# Nanobody edits against a GRAM domain-containing protein from Bacillota

Target sequence: MKSFVCSLCHNGILGGGLYLDSQSLTYKANKLTVDKKYRNLVLPMQEIKEISWKWVVFPIATVNMKNGELYKFVIFNKSRFAKWFQEYSR

Starting nanobody, numbered sequentially along the chain: EVQLQESGGGLVQAGGSLRLSCAASGSISNVFFVGWYRQAPGKQREVVAVILSDGPTKYVDSVKGRFTISRDNAKNTVYLQMNSLKPEDTAVYYCNVRYSIDPSDQEWGKGTLVTVSS

Predicted complex (target, then binder):
Amino acid sequence: MKSFVCSLCHNGILGGGLYLDSQSLTYKANKLTVDKKYRNLVLPMQEIKEISWKWVVFPIATVNMKNGELYKFVIFNKSRFAKWFQEYSR
Amino acid sequence: EVQLQESGGGLVQAGGSLRLSCAASGSISNVFFVGWYRQAPGKQREVVAVILSDGPTKYVDSVKGRFTISRDNAKNTVYLQMNSLKPEDTAVYYCNVRYSIDPSDQEWGKGTLVTVSS
Repeated sequence: MKSFVCSLCHNGILGGGLYLDSQSLTYKANKLTVDKKYRNLVLPMQEIKEISWKWVVFPIATVNMKNGELYKFVIFNKSRFAKWFQEYSR
Repeated sequence: EVQLQESGGGLVQAGGSLRLSCAASGSISNVFFVGWYRQAPGKQREVVAVILSDGPTKYVDSVKGRFTISRDNAKNTVYLQMNSLKPEDTAVYYCNVRYSIDPSDQEWGKGTLVTVSS
């Protein structure tokens, strides 16, 4: 399991961590004051359609789910994340 | 929509320091980022330093180690501490509030001139 410092783009910017393994990409917010859904957001690898990138001063990953849901993250170490995402999505 | 007012610009000798302030007319605590851009004569506006609302910062390489961005959410104010100034830092410095990843969802200050003499 690999971890990454990130921020979730949802009603502002929510600092947290991304945790990646072969089964899931999990976001955990740093603060307990966030909505319960975003305290521990689990995105199964099999349900991720694609991840696309946009540069807005920071690398912004859009995680596009097969069901059409979109989750946007600032992922500060894009290169390291992209490497392990490819490795675990095999 | 907030209004942004920069202050602290001026003329300074190379090697000197300046501190820029940007006062916002409303809350800047729930935005994507706030920061500073600059535009030198005949050049495009470039990012200098930004701070995400949850704390992480980013600097253009030419100012790393010399400039420090900070914010005071209670005062709705963003600061740029500029040390070891060089003539190439001469520019109009603009405060920016970016509310979302949508580029239309942002506000700019009117700018403050920083002139660094050799």

All structures and binding effects here are predictions from computer models, not measurements.

## 1. What do D54E and K58Y do in the binder's CDR2?

The pair scores below the starting design, which remains the reference. Binder D54 hydrogen-bonds to target S7 and the G15 backbone, and binder K58 to the V57 backbone. The variant has no reliable pose, so neither edit can be singled out.

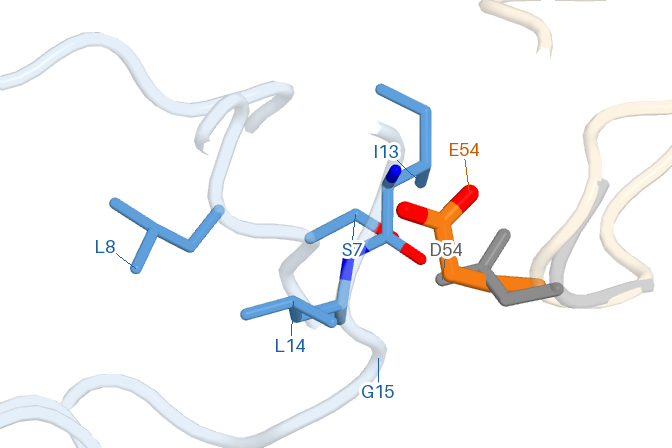
D54E on the earlier pose near target S7 and G15, with the old side chain gray, the new one orange and target residues blue. The close-ups each come from a single predicted structure, whose polar contacts are dashed; the text follows the consensus of the predictions, so the two can differ.

## 2. What if D54E comes with L52T, also in CDR2?

Predicted affinity rises sharply, and this design becomes the reference. The smaller T52 keeps leucine's contacts with target F58 and F76. E54 gives up aspartate's hydrogen bonds and its contact with target I13, but stays against G15, reaches F76 and hydrogen-bonds to target N30. Binder F32 gains target F58, while binder V50 and I101 lose V57 and K72, respectively. Shortening one side chain while lengthening its neighbor may let the loop seat better.

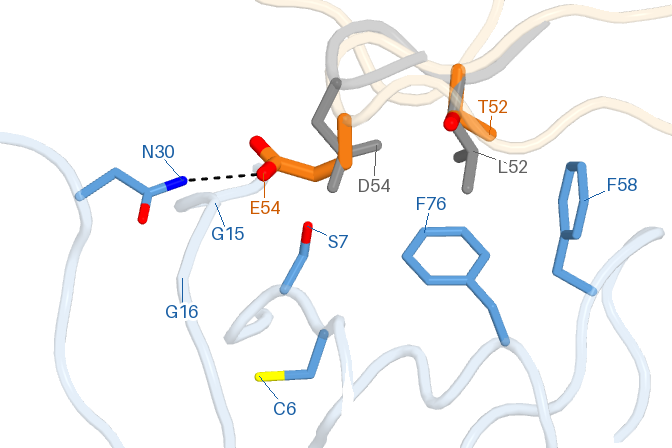
D54E and L52T near target N30, F58 and F76, with the old binder laid onto the new pose.

## 3. How does K58Y in CDR2 fare with S100T in CDR3?

The calculation favors the pair, and both edits join the reference. Y58 lacks lysine's backbone hydrogen bond but still lies against target V57 and F58, a greasy surface that plausibly suits a ring. T100 only grazes target G12 and I13. Since K58Y and D54E were disfavored alongside L52, their value may depend on the surrounding edits.

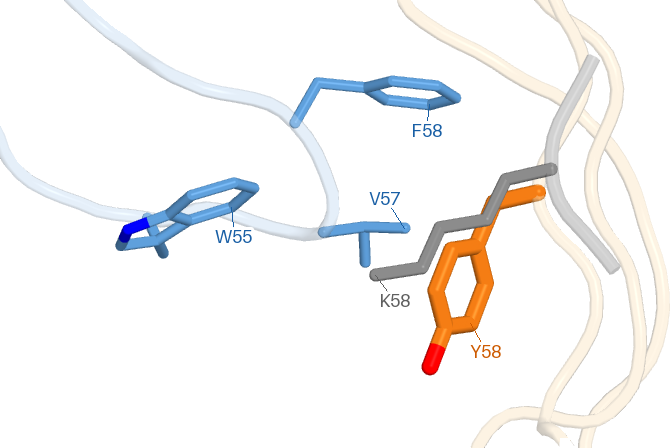
K58Y beside target W55, V57 and F58.

## 4. What follows from F32L in CDR1 and P56M in CDR2?

The design scores far below the reference, with no dependable pose. Binder F32 normally nestles among target I13, V56, F58, I60 and V74, and binder P56 rests on F76. Leucine may underfill that hydrophobic patch, or losing proline may loosen CDR2.

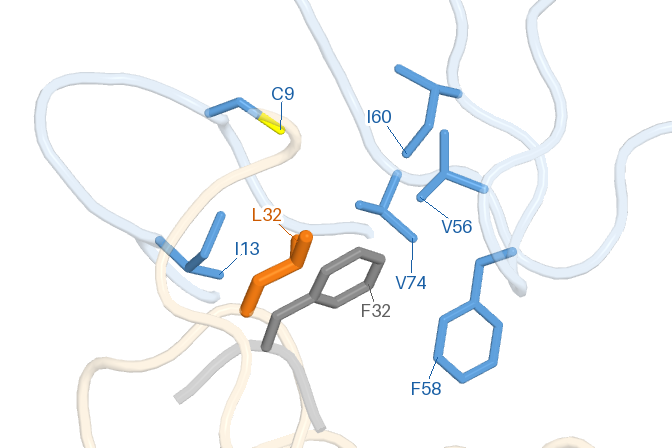
F32L among target I13, V56, F58, I60 and V74.

## 5. How do R98A and Y99F affect CDR3?

They are expected to hurt badly, and the model cannot place the binder with confidence. In the reference, R98 and Y99 only brush target V56 and I13, respectively, so direct contacts do not explain the loss.

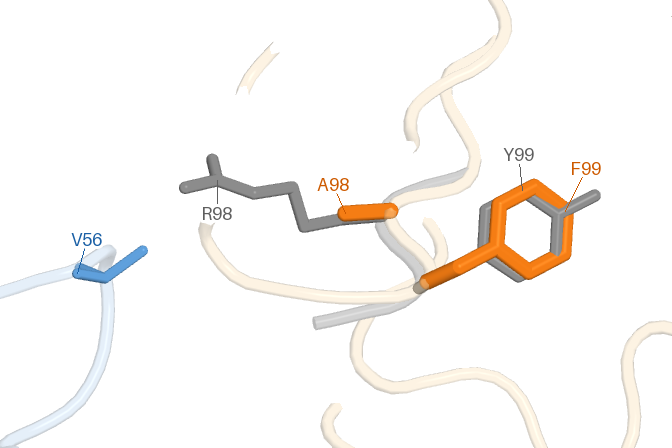
R98A and Y99F on the earlier pose, with target V56.

## 6. What about T57D in CDR2 with I101L in CDR3?

Predicted affinity falls. L101 keeps isoleucine's contacts with target C9 and I60 and adds V56, but D57 loses threonine's faint touch on target F58. Binder N30 also loses its hydrogen bond to target K31, and binder E54 leaves F76. A new charge near hydrophobic residues may unsettle CDR2.

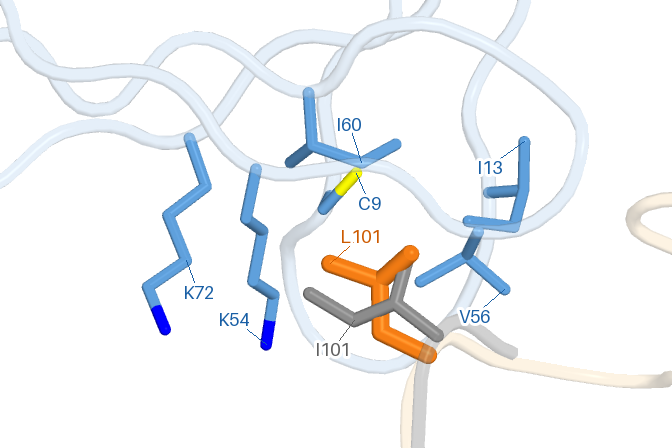
I101L near target C9, V56 and I60.

## 7. Where do T52F in CDR2 and I101V in CDR3 lead?

They give what is expected to be a much weaker binder, without a trustworthy pose. Phenylalanine might crowd the space T52 occupies against target F58 and F76, while valine might fall short of target C9 and I60.

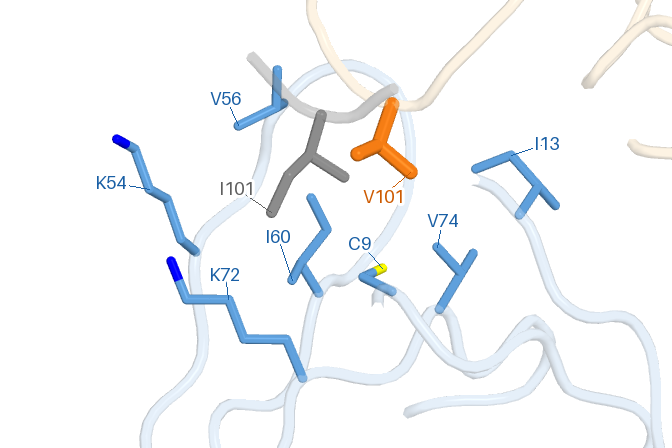
I101V near target C9, I13 and I60.

## 8. What is the effect of F33I in CDR1 with T52I in CDR2?

The calculation strongly disfavors them and settles on no clear pose. Binder F33 and T52 both meet target F58, and F33 also covers V57. Isoleucine removes a flat ring at one position and replaces a hydroxyl with extra bulk at the other; either could spoil the fit.

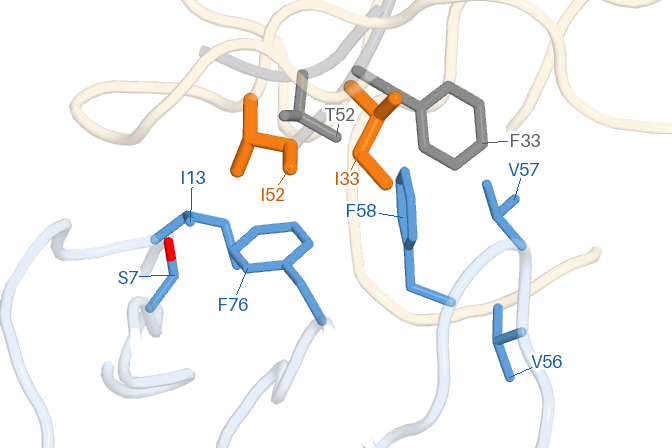
T52I and F33I around target V57, F58 and F76.

## 9. And T52I with P56F, both in CDR2?

Predicted affinity drops steeply, and the pose is uncertain. Binder T52 and P56 share target F76 as a partner, so enlarging both may overfill the space around that ring.

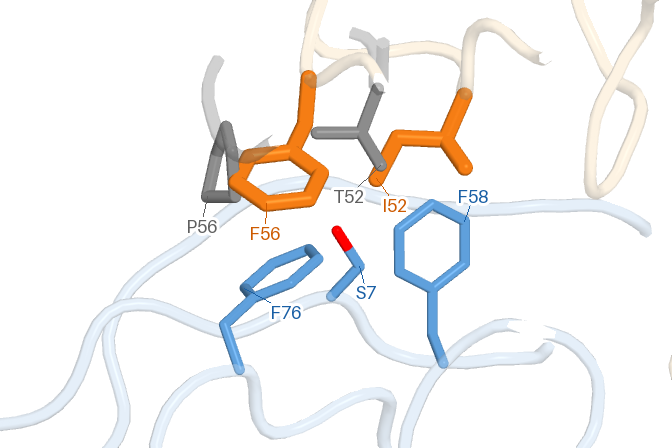
T52I and P56F near target F58 and F76.

## 10. What happens with Y99S and I101Y in CDR3?

This design scores well below the reference and yields no credible pose. Serine removes a ring that only skims target I13, while tyrosine puts a bulky, partly polar group where isoleucine meets target C9 and I60. Either loop shape or crowding could be responsible.

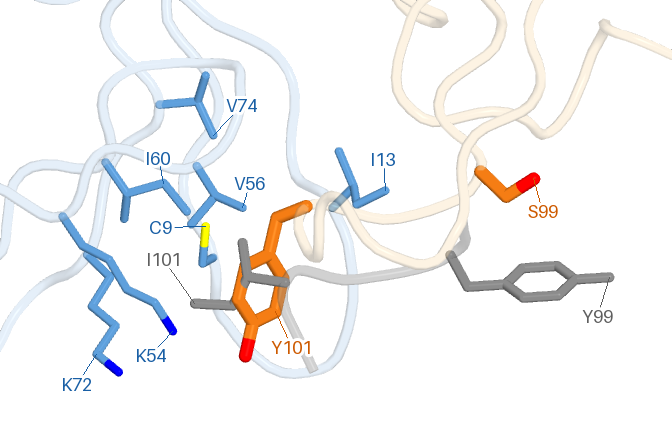
I101Y and Y99S near target C9, I13 and I60.

## 11. How do F32I in CDR1 and R98K in CDR3 compare?

The pair is expected to hurt greatly, and no firm pose emerges. Lysine preserves the charge at a position that hardly reaches target V56. Isoleucine, like leucine earlier, may cover the hydrophobic patch around target I60 and V74 less well than a ring.

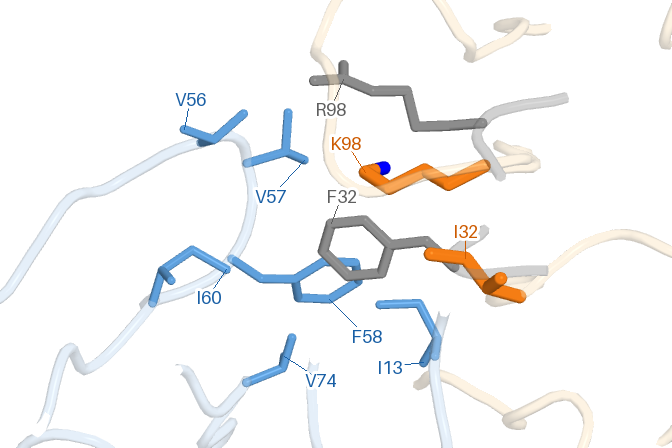
F32I and R98K near target V56, F58, I60 and V74.

## 12. What comes of N30M in CDR1 and R98V in CDR3?

A far weaker binder is expected, and its placement is unresolved. Methionine cannot reproduce the side-chain hydrogen bonding of binder N30, which pairs with target K31. Arginine at 98 might support CDR3's shape, though it has only been changed alongside other residues.

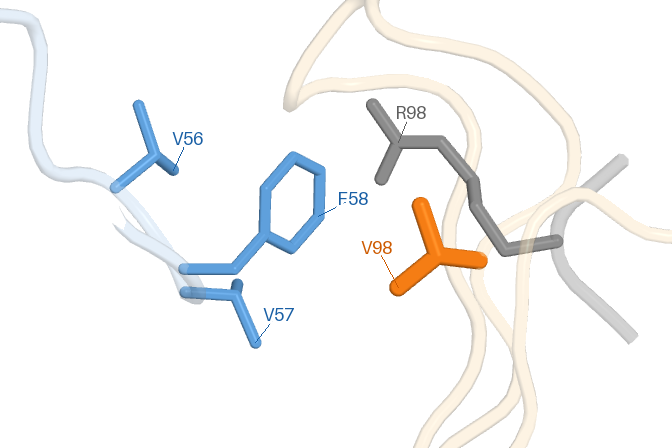
R98V near target V56, V57 and F58.

## 13. What do F32W and F33Y do in CDR1?

The calculation disfavors them. Both new rings keep their predecessors' target partners, and binder Y58 gains target W55, but binder I101 loses I60. Aromatic side chains seem to preserve the pose, although tryptophan's bulk may nudge CDR3 away.

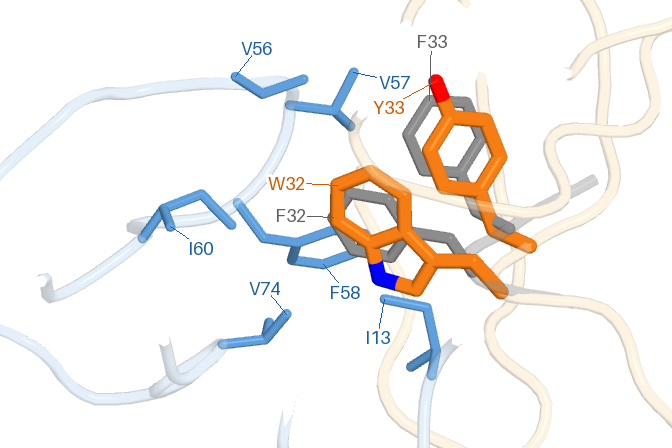
F32W and F33Y against target V56, V57, F58 and I60.

## 14. How does CDR3 respond to T100L and I101M?

Predicted affinity falls a long way, with no convincing pose. Leucine adds bulk where threonine skirts target G12 and I13. Flexible methionine may sit less snugly than branched isoleucine against target C9 and I60.

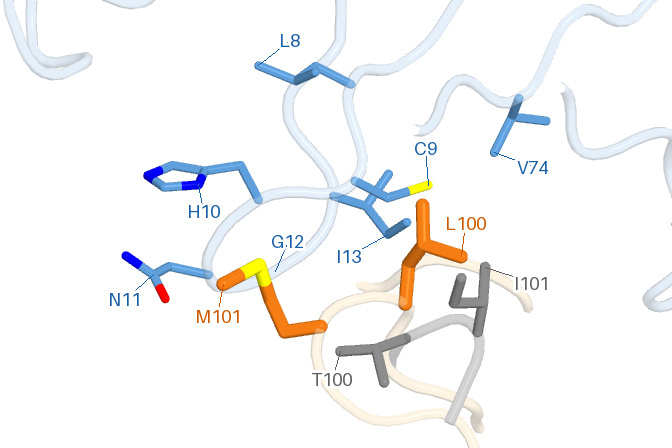
I101M and T100L on the earlier pose, near target C9, G12 and I13.

## 15. What if T52L and E54D restore the starting CDR2 residues at those positions?

The design scores far below the reference. E54, which in the current reference hydrogen-bonds to target S7, gives way to an aspartate that bonds to both S7 and the G15 backbone but misses F76. L52 adds target I13, and binder I101 trades C9 for K72. Binder N30 loses target K31, and binder F32 loses F58. The extra hydrogen bond at 54 apparently cannot offset the changed seating, supporting T52 and E54 as a pair.

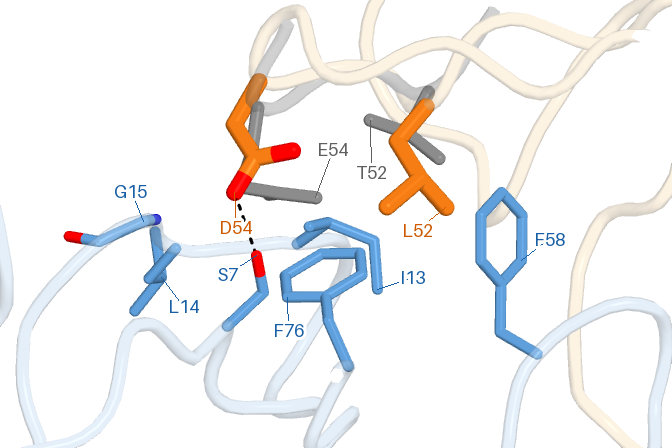
E54D and T52L near target S7, G15 and F76, with the old binder laid onto the new pose.

## 16. What do Y99G and I101V bring to CDR3?

They are heavily disfavored by the calculation, which leaves the pose in doubt. Glycine may make the loop too flexible, and valine offers less surface to target C9 and I60.

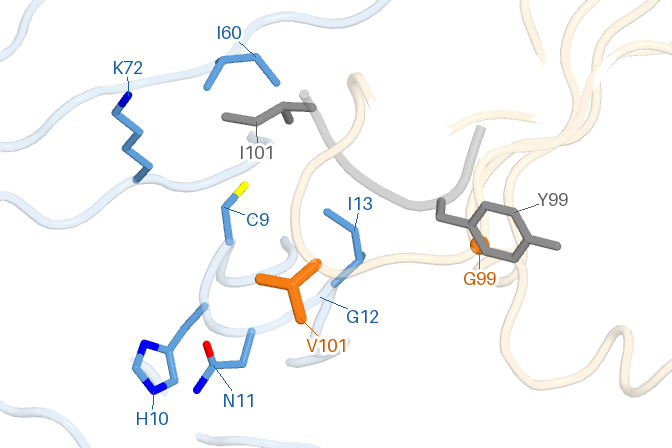
I101V and Y99G on the earlier pose, near target C9, I13 and I60.

## 17. How do N30Y in CDR1 and T57L in CDR2 fare?

Expected binding is much weaker, and the model finds no secure placement. Tyrosine replaces the compact amide that bonds to target K31, possibly disrupting that link. T57 hardly meets target F58, so its contacts say little about leucine's effect.

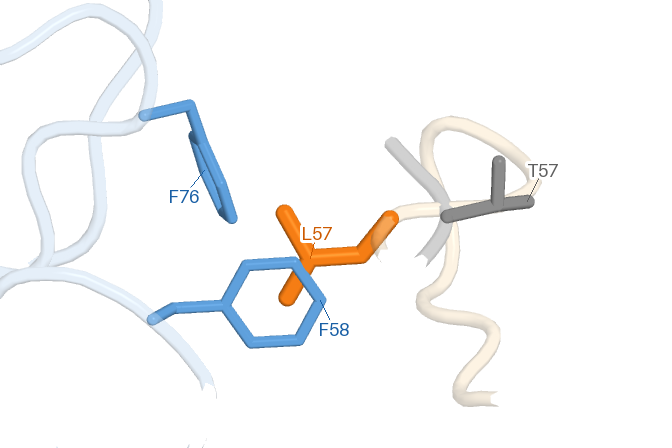
T57L on the earlier pose, near target F58 and F76.

## 18. What results from F32W in CDR1 with E54K in CDR2?

The pair is expected to hurt. W32 again keeps its hydrophobic partners while binder I101 loses target I60. K54 reverses the charge and holds no lasting contact, giving up target S7, G15 and F76. The binder also loses its N30 bond to target K31 and its T52 contact with F76. Gains by binder V50 on target V57 and binder Y58 on W55 apparently do not compensate.

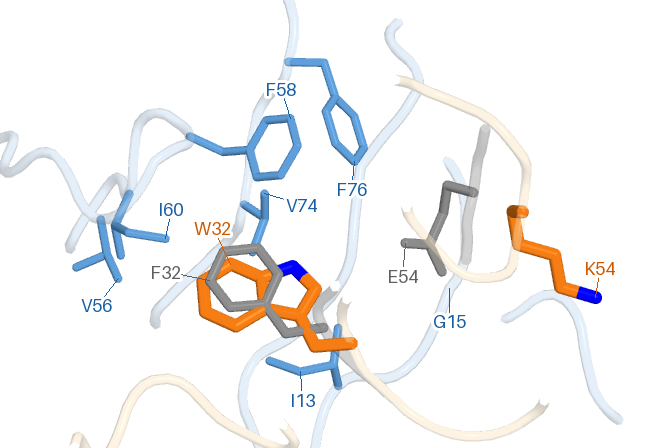
F32W and E54K near target G15, I60 and F76.

## 19. What is the outcome of E54A and P56F in CDR2?

This design scores below the reference. F56 keeps target F76 and adds V5, but A54 has no stable contact, and binder N30 loses target K31. The ring can evidently be accommodated here, so losing glutamate's reach and hydrogen bond is a plausible cost.

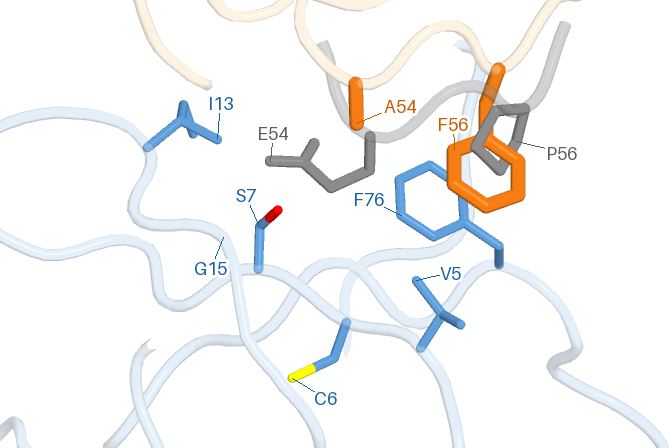
E54A and P56F near target V5, S7 and F76.

## What the predictions favor

Design 3 is the best overall, carrying L52T, D54E, K58Y and S100T. It scores far above the start, and its modelled interface is moderately confident.

Final sequence: EVQLQESGGGLVQAGGSLRLSCAASGSISNVFFVGWYRQAPGKQREVVAVITSEGPTYYVDSVKGRFTISRDNAKNTVYLQMNSLKPEDTAVYYCNVRYTIDPSDQEWGKGTLVTVSS

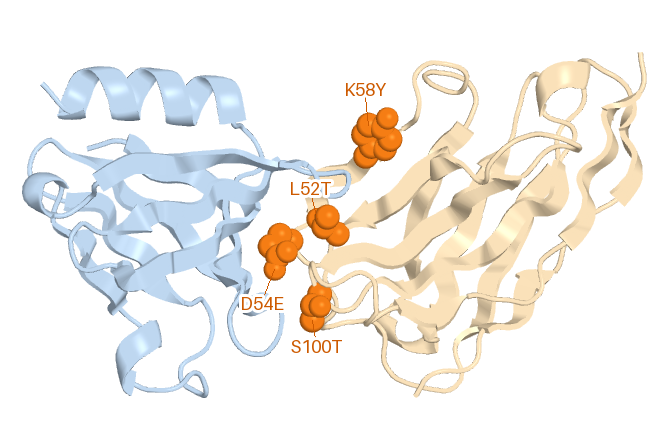
The final complex, with the target pale blue, the binder pale orange and side chains that differ from the start as orange spheres.

The predictions favor aromatic cover for the target's hydrophobic surface: binder F32 against I13, V56, F58, I60 and V74, and binder F33 and Y58 against V57 and F58. Binder V50 adds contact with target F58, P56 rests on F76, and I101 supplies a branched aliphatic side chain for C9 and I60.

The clearest gain pairs a small threonine at binder 52, beside target F58 and F76, with a glutamate at 54 that reaches S7, G15 and F76. Binder N30 provides a polar link to target K31.

The calculations argue against larger side chains at binder 52, aliphatic or oversized replacements at 32, and replacing E54 or I101. Changes to R98 and Y99 also accompany large predicted losses despite their slight contact. Because every edit comes in a pair, these preferences for single positions remain inferences.